Nanobody variants against a Microvirga histidine kinase

The target is a histidine kinase from Microvirga, possibly a single domain of it: MTDSALAQTIKERIEAVKKVVNLLAQAGRGDDLHDLRVLLINTMGLLKRDPGTEAAVDDLYAAAAVLVKDASSGISPSARSLRILLSASDRFCSRLVAAVERIEPAEPEPRFKGLEAAYAVQLERFSLNADLDPVGQVA

The starting nanobody, numbered sequentially along its chain, is: QLQLVESGGGLVQAGGSLRLSCTASGSALEMGWFRQGPGKEREFVASINAKNQKTYYVDSVKGRFTISRDNAKNTLYLQMNSLKSEDTAVYYCAASQGVHSYWWEHWGKGTRVTVSS

Co-folded model of the target and the binder:
């Protein structure tokens, strides 16, 4: 699979995660938790090992499992439980966005010998911030 | 290191059946099957948890494929019934030894399944 096709697949997984999380937030159904697990297995298989991403996926699944367990006992989701789920989803999806950006950088590679003059225009667009290298780790 | 060896792949007509086997050199917390069709990313097919025997399947194979394990032989099986051309792929045995891991550390070399019309 090409890097462009891989990045597009990960983008689709981000949207699929958001969709399943929304379904879980509405009703906490066990079938949606099952679907989430399969989706997460397939998504993690596209990525290099990264302890931060592993922690994020574990947090997401655990938060979803709490809602499903509560719903099976007739307990409606609390505002706190919903915030925990949505926050975990956002953190995991941010890891996926970072993975896409490493595969498909917004700019061509700016490297030349005599770096400063050749790269002056590109440095504004490659300035480091949390989004380009948030807490991202590589395996 | 855990070794995984697949067998049972081959050519089969649509509507037919095959059983894939995977012999493991040791135990794992979860074992499963993945597949990679022509021009596609590798995708999850099915898994079974060694501790609680819970199974998971991707939607496209539910009701047609059955994953099982023979603990005495340390062997994982995938019974594939009602095969379709879309099931044509290289099938990989995989194992995870992490407690909460969605990462699969160990992989076989794969066995090819071709479903003809």
């Amino acid at each position: 699979m090409t890097d462009s096709a891989l990045a597009q697949t990960i983008k689709e997984r981000i949207e699929a995660v958001k969709k399943v999380v929304n379904l879980l937030a509405q009703a906490g159904r066990g079938d949606d938790l099952h679907d989430l697990r399969v989706l997460l297995i397939n998504t993690m298989g596209l990525l290099k090992r990264d302890p931060g991403t592993e922690a994020a996926v574990d947090d997401l699944y655990a938060a979803a499992a709490v809602l499903v367990k509560d719903a099976s006992s007739g307990i409606s989701p609390s505002a706190r439980s919903l915030r925990i789920l949505l926050s975990a989803s956002d953190r995991f999806c941010s890891r996926l966005v970072a993975a896409v950006e490493r595969i498909e950088p917004a700019e061509p590679e700016p490297r030349f010998k005599g770096l400063e003059a050749a790269y002056a225009v590109q440095l504004e667009r490659f300035s480091l911030n949390a989004d380009l290298d948030p807490v991202g780790q590589v395996a | 290191q855990l070794q995984l060896v697949e067998s049972g792949g081959g050519l089969v007509q649509a509507g037919g059946s095959l059983r894939l086997s995977c012999t493991a050199s040791g135990s794992a917390l979860e074992m499963g099957w993945f597949r990679q069709g022509p021009g596609k990313e590798r995708e999850f097919v099915a898994s079974i948890n060694a501790k609680n025997q819970k199974t998971y399947y991707v939607d496209s194979v539910k009701g047609r494929f059955t994953i099982s394990r023979d603990n005495a032989k340390n062997t994982l099986y995938l019974q594939m019934n009602s095969l379709k051309s879309e099931d044509t792929a290289v099938y990989y045995c995989a194992a995870s030894q992490g407690v909460h891991s969605y990462w699969w550390e160990h992989w076989g070399k794969g066995t090819r399944v071709t479903v003809s019309s």

All structures and binding outcomes here are computed predictions, and none is measured.

The first design changes Y to F at binder position 102. With the starting sequence as the baseline, this raises predicted affinity. Both rings lie against target R37, L40, I41, V57 and Y61, although contact with target M44 drops out and binder W104 leaves target I41. This largely hydrophobic patch may prefer a ring without a hydroxyl. The design becomes the parent sequence, which later designs build on until one surpasses it.

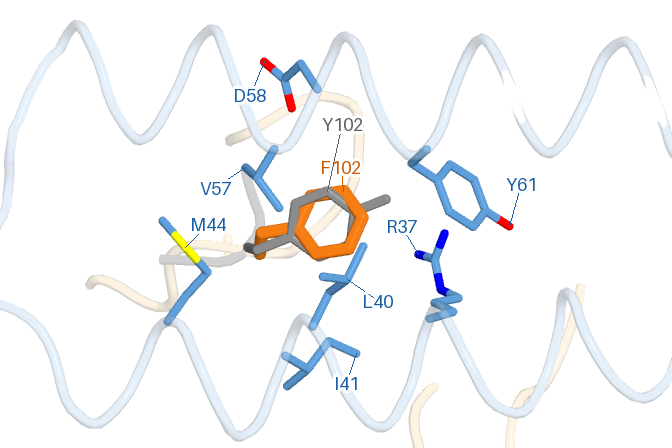
Y to F at position 102, with the old side chain gray, the new one orange and target residues, including L40, I41 and Y61, blue. The close-ups each come from a single predicted structure, whose polar contacts are dashed; only those that persist from model to model count as bonds in the text.

Against the parent sequence, F to R at position 102 likely loses heavily on binding. The nanobody can no longer be placed reliably on the target, plausibly because burying a charge among target L40, I41 and V57 is costly. F102 stays.

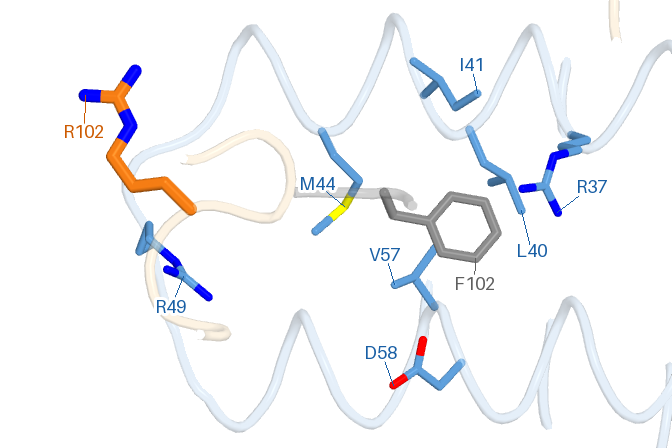
F to R at position 102, overlaid on the parent pose near target R37, L40 and I41.

The next design combines Q to R at position 97, H to F at 100, S to R at 101 and W to F at 103. Probably, these leave the nanobody binding less tightly. In a shifted pose, R101 gains salt bridges to target D58 and D133, but H100's hydrogen bonds disappear, as does the salt bridge from binder E30 to target R37. No single replacement can be blamed, and none is kept.

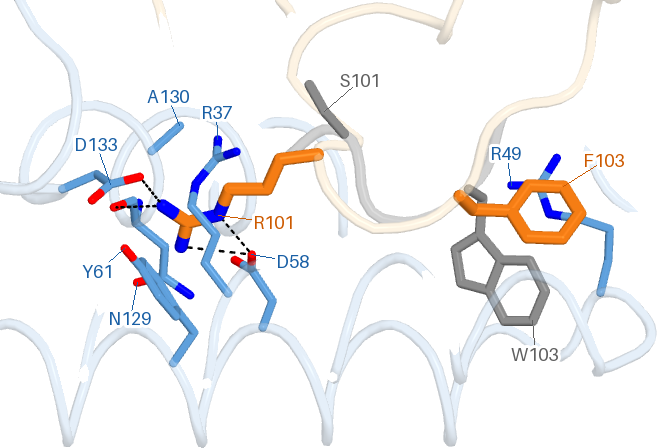
S to R at position 101 and W to F at 103 near target R49, D58 and D133, with the old binder overlaid on the new pose.

Relative to the parent sequence, F to K at position 102 with W to Y at 103 sharply lowers predicted affinity. F102 filled the hydrophobic patch and W103 rested on target R49, whereas the variant has no dependable pose. The lysine's charge is the likelier cause, though it is not tested alone. Both are dropped.

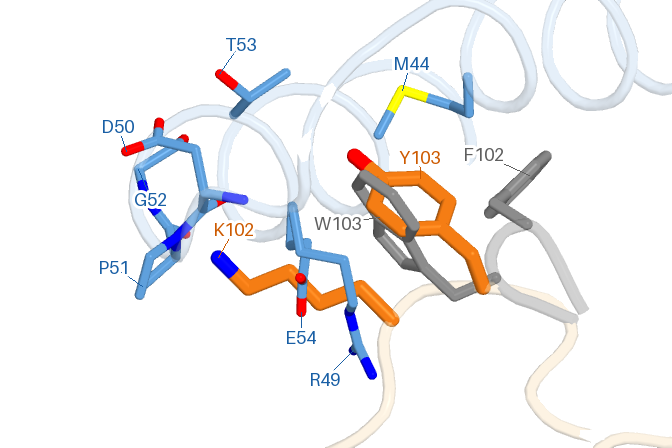
F to K at position 102 and W to Y at 103, overlaid on the parent pose near target M44, R49 and E54.

Against the parent sequence, E to D at position 30 likely loses on binding. The salt bridge to target R37 fades to a glancing contact and the pose moves. Aspartate keeps the charge but is one carbon shorter, which suggests that reach matters. E30 stays.

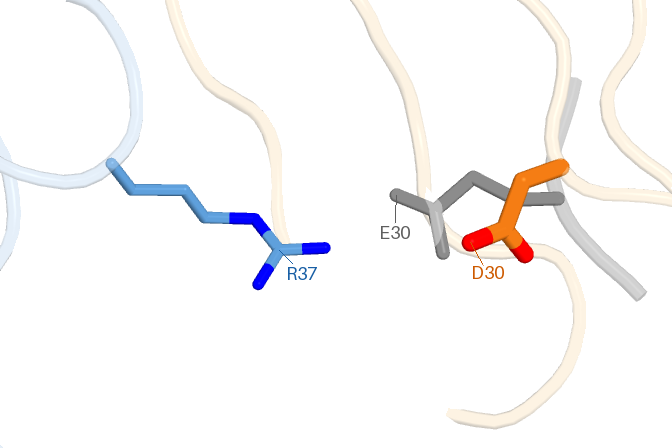
E to D at position 30, beside target R37.

Probably, E to D at position 105 leaves the nanobody binding about as tightly as the parent sequence. Here the shorter acid turns a marginal contact with target R49 into a salt bridge, and binder W103 gains target L47. These additions bring no evident benefit, and the replacement is not adopted.

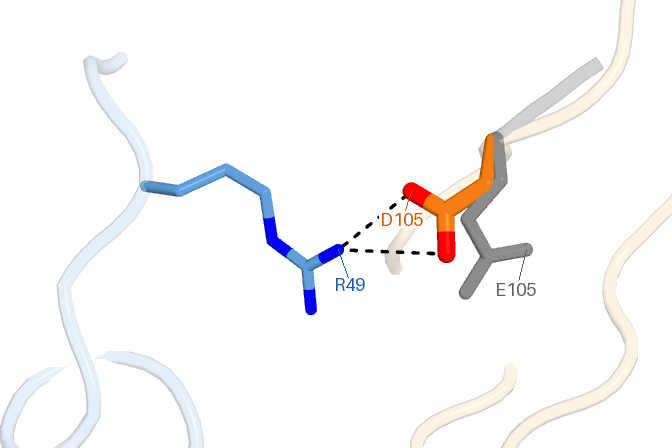
E to D at position 105, beside target R49.

With the parent sequence as the baseline, Y to A at position 56 lowers predicted affinity. Tyrosine covers target H34 and R37, while alanine only grazes R37. New contacts from binder W103 to target L47 and E54 apparently cannot make up for the missing ring, and Y56 stays.

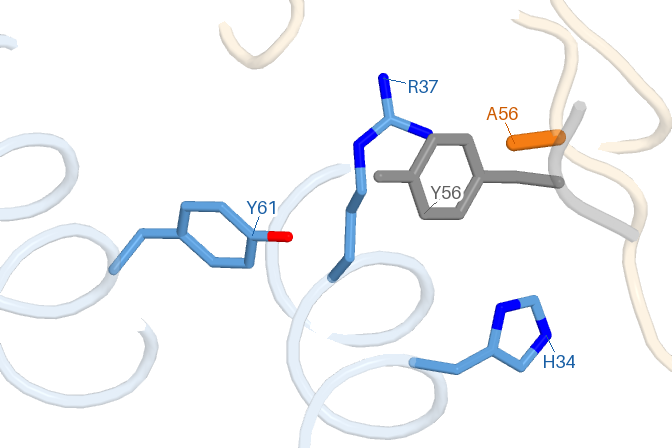
Y to A at position 56, near target H34, R37 and Y61.

Another design joins E to M at position 30, Y to V at 56, H to T at 100 and F to R at 102. Against the parent sequence, it likely loses heavily on binding. No reliable pose emerges. All four original residues touched target R37, but R102 alone already has this effect, so the other replacements cannot be judged. All are discarded.

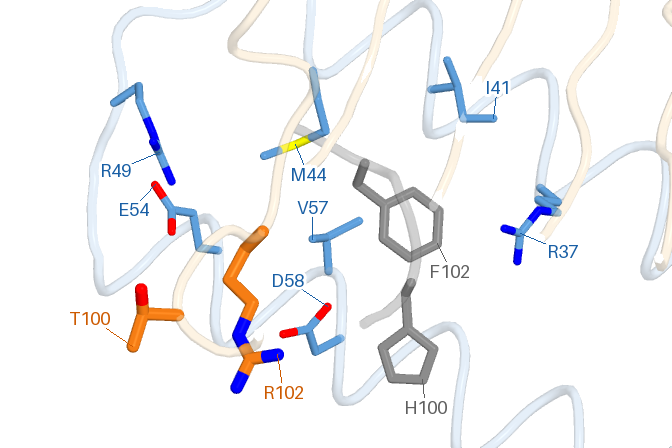
F to R at position 102 and H to T at 100, overlaid on the parent pose near target R37, I41 and D58.

Probably, S to R at position 96 leaves the nanobody binding more tightly. Neither residue makes a lasting contact with the target, so direct contacts do not explain the gain. The effect may be indirect, since binder H100 now rests against target E54 and binder W103 hydrogen bonds to it. R96 joins the parent sequence.

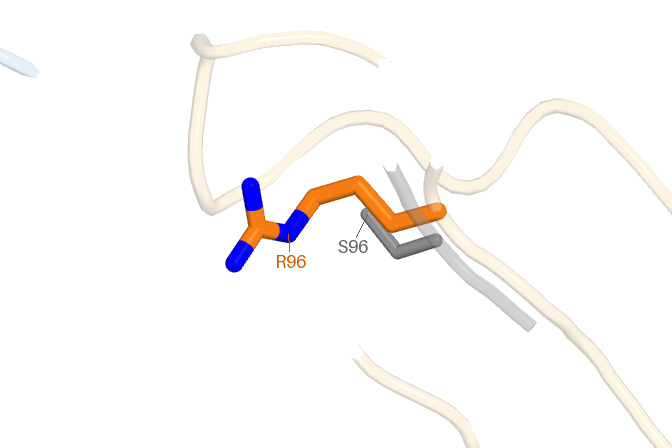
S to R at position 96, with no target residue near enough to draw.

Relative to this parent sequence, S to R at position 101 with F to M at 102 raises predicted affinity. R101 keeps the backbone hydrogen bond to target D58 and adds a salt bridge to target D133 and a hydrogen bond to the backbone of target N129, despite approaching the target's positive R37. M102 still covers target L40, I41, V57 and Y61 but gives up R37 and M44. The two contributions cannot be separated, and both replacements carry forward.

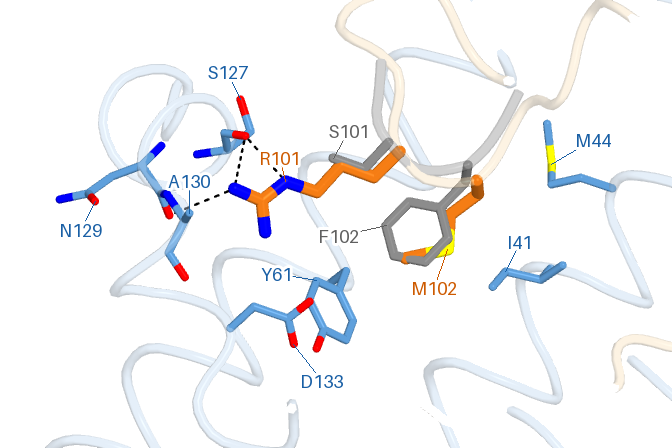
S to R at position 101 and F to M at 102 near target I41, Y61 and D133, with the old binder overlaid on the new pose.

Against the parent sequence, M to T at position 102 likely loses on binding by a wide margin. The pose shifts, and threonine touches target L40, I41 and M44 but not V57 or Y61. It seems too short and polar to span the patch, and M102 stays.

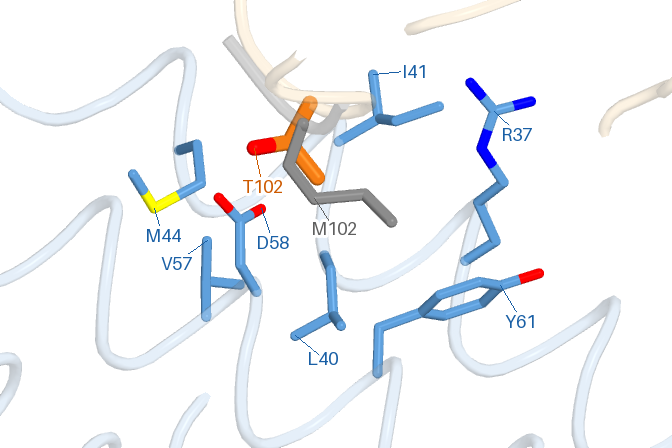
M to T at position 102, with target L40, I41, V57 and Y61.

Probably, T to N at position 55 with Y to K at 56 leaves the nanobody binding much less tightly. As the pose moves, position 55 loses its hydrogen bonds to target Q137, and position 56 loses target D133, V135 and G136. Lysine also puts a positive charge against target R37, which may add repulsion. Neither is kept.

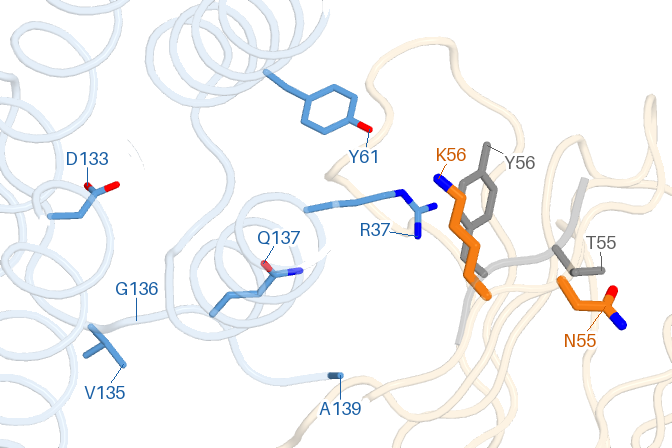
T to N at position 55 and Y to K at 56, with target R37, D133 and Q137.

With the parent sequence as the baseline, W to Y at position 104 with E to G at 105 greatly lowers predicted affinity. The variant has no trustworthy pose, which the original residues' faint contacts with target I41 and R49 do not explain. They may instead support the binding loop's shape, and both stay.

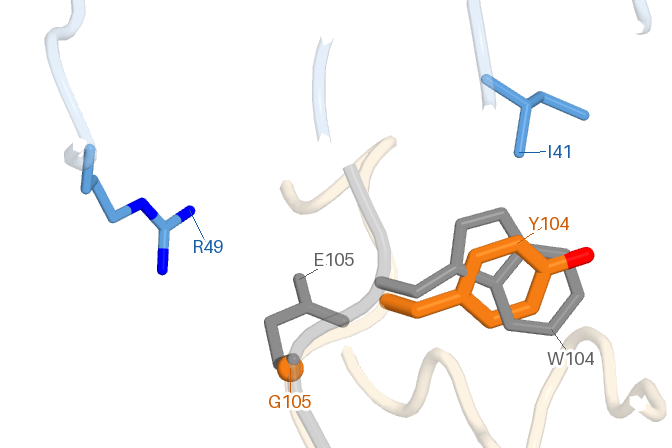
W to Y at position 104 and E to G at 105, overlaid on the parent pose near target I41 and R49.

Against the current parent sequence, a repeat of E to D at position 30 likely loses heavily on binding. Where glutamate paired with target R37, aspartate now leaves no credible pose, suggesting that this background depends even more on that salt bridge. E30 stays.

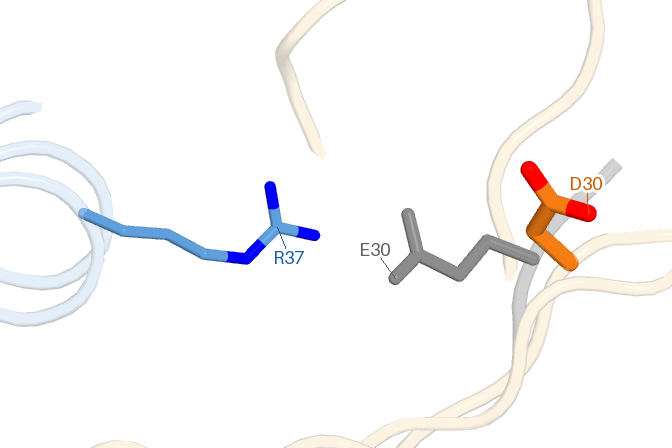
E to D at position 30, overlaid on the parent pose beside target R37.

The next design combines T to R at position 55, Y to F at 56, M to F at 102 and E to D at 105. Probably, these leave the nanobody binding more tightly. Positions 55 and 56 release the target's C-terminal tail, with R55 making no stable contact and F56 lying against target H34, R37 and V38. F102 adds target R37 and M44, and D105 forms a salt bridge with target R49. Fuller packing on the helices may be responsible, but no replacement is isolated. All four enter the parent sequence.

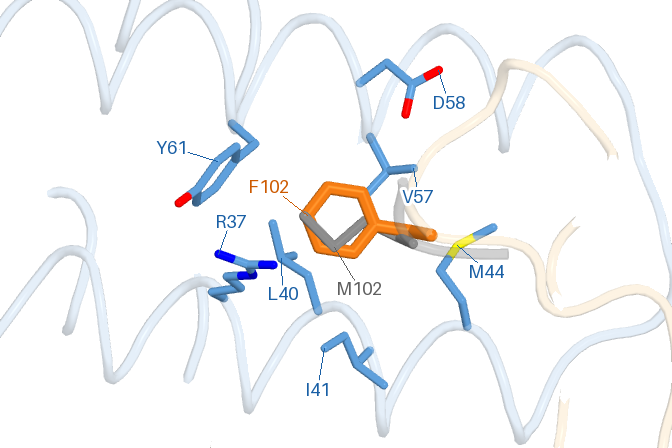
M to F at position 102, with target R37, I41, M44 and Y61.

Relative to the parent sequence, F to D at position 102 steeply lowers predicted affinity. The complex can no longer be modelled with confidence. A small acid presumably sacrifices the ring's packing while bringing charge into the hydrophobic patch, and it is rejected.

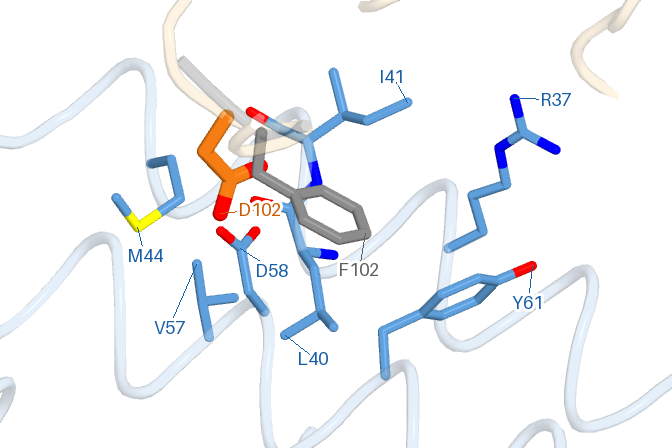
F to D at position 102, overlaid on the parent pose near target L40, I41 and D58.

Against the parent sequence, F to Y at position 102 likely loses on binding. Tyrosine keeps target L40, I41, M44 and V57 but loses R37 and Y61, and binder R101 loses its backbone hydrogen bond to target D58. The hydroxyl again appears to fit poorly, and F102 stays.

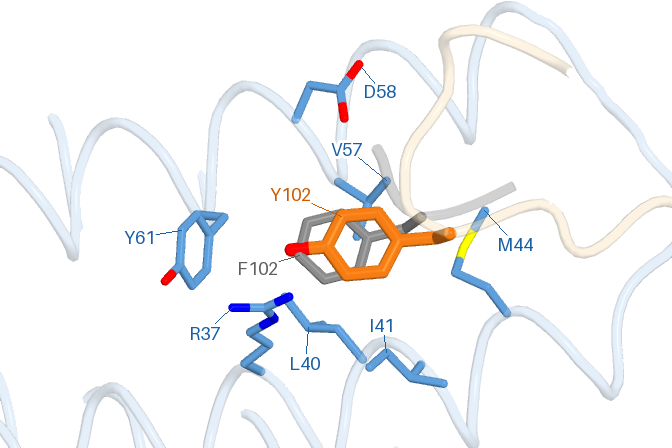
F to Y at position 102, with target R37, M44, D58 and Y61.

Probably, V to K at position 99 with H to Y at 100 leaves the nanobody binding about as tightly. Position 99 only brushes target D58 either way. Y100 keeps target E54 and A55 and trades a hydrogen bond to D58 for packing. Binder R101 gains a salt bridge to target D58 while binder F102 loses target M44, so gains and losses may cancel. The parent sequence is unchanged.

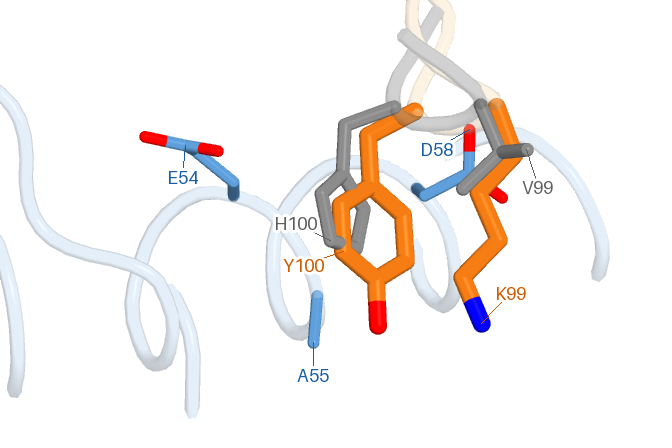
V to K at position 99 and H to Y at 100, with target E54, A55 and D58.

The best design overall carries R55, F56, R96, R101, F102 and D105, has a confidently modelled interface and is predicted to bind far better than the start: QLQLVESGGGLVQAGGSLRLSCTASGSALEMGWFRQGPGKEREFVASINAKNQKRFYVDSVKGRFTISRDNAKNTLYLQMNSLKSEDTAVYYCAARQGVHRFWWDHWGKGTRVTVSS

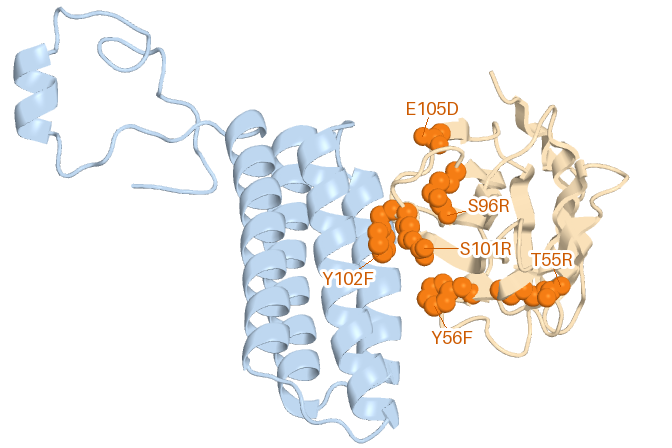
The whole final complex, with the target pale blue, the binder pale orange and side chains that differ from the start as orange spheres.

The predictions favor a large nonpolar side chain at binder position 102, filling the patch formed by target R37, L40, I41, M44, V57 and Y61. Phenylalanine is best supported, and methionine is tolerated alongside R101. They also favor engaging target R37 with glutamate at position 30 and an aromatic ring at 56. Around this core, binder F34 and F44 lie against target I41, binder H100 and R101 hydrogen bond to target D58, and binder W103 and D105 meet target R49, with either acid acceptable at 105. Arginine at 96 helps without steady contact. The choices to avoid are charged or hydroxyl-bearing residues at 102, a shorter acid at 30 and alanine at 56, as well as the binder pairs N55 with K56 and Y104 with G105.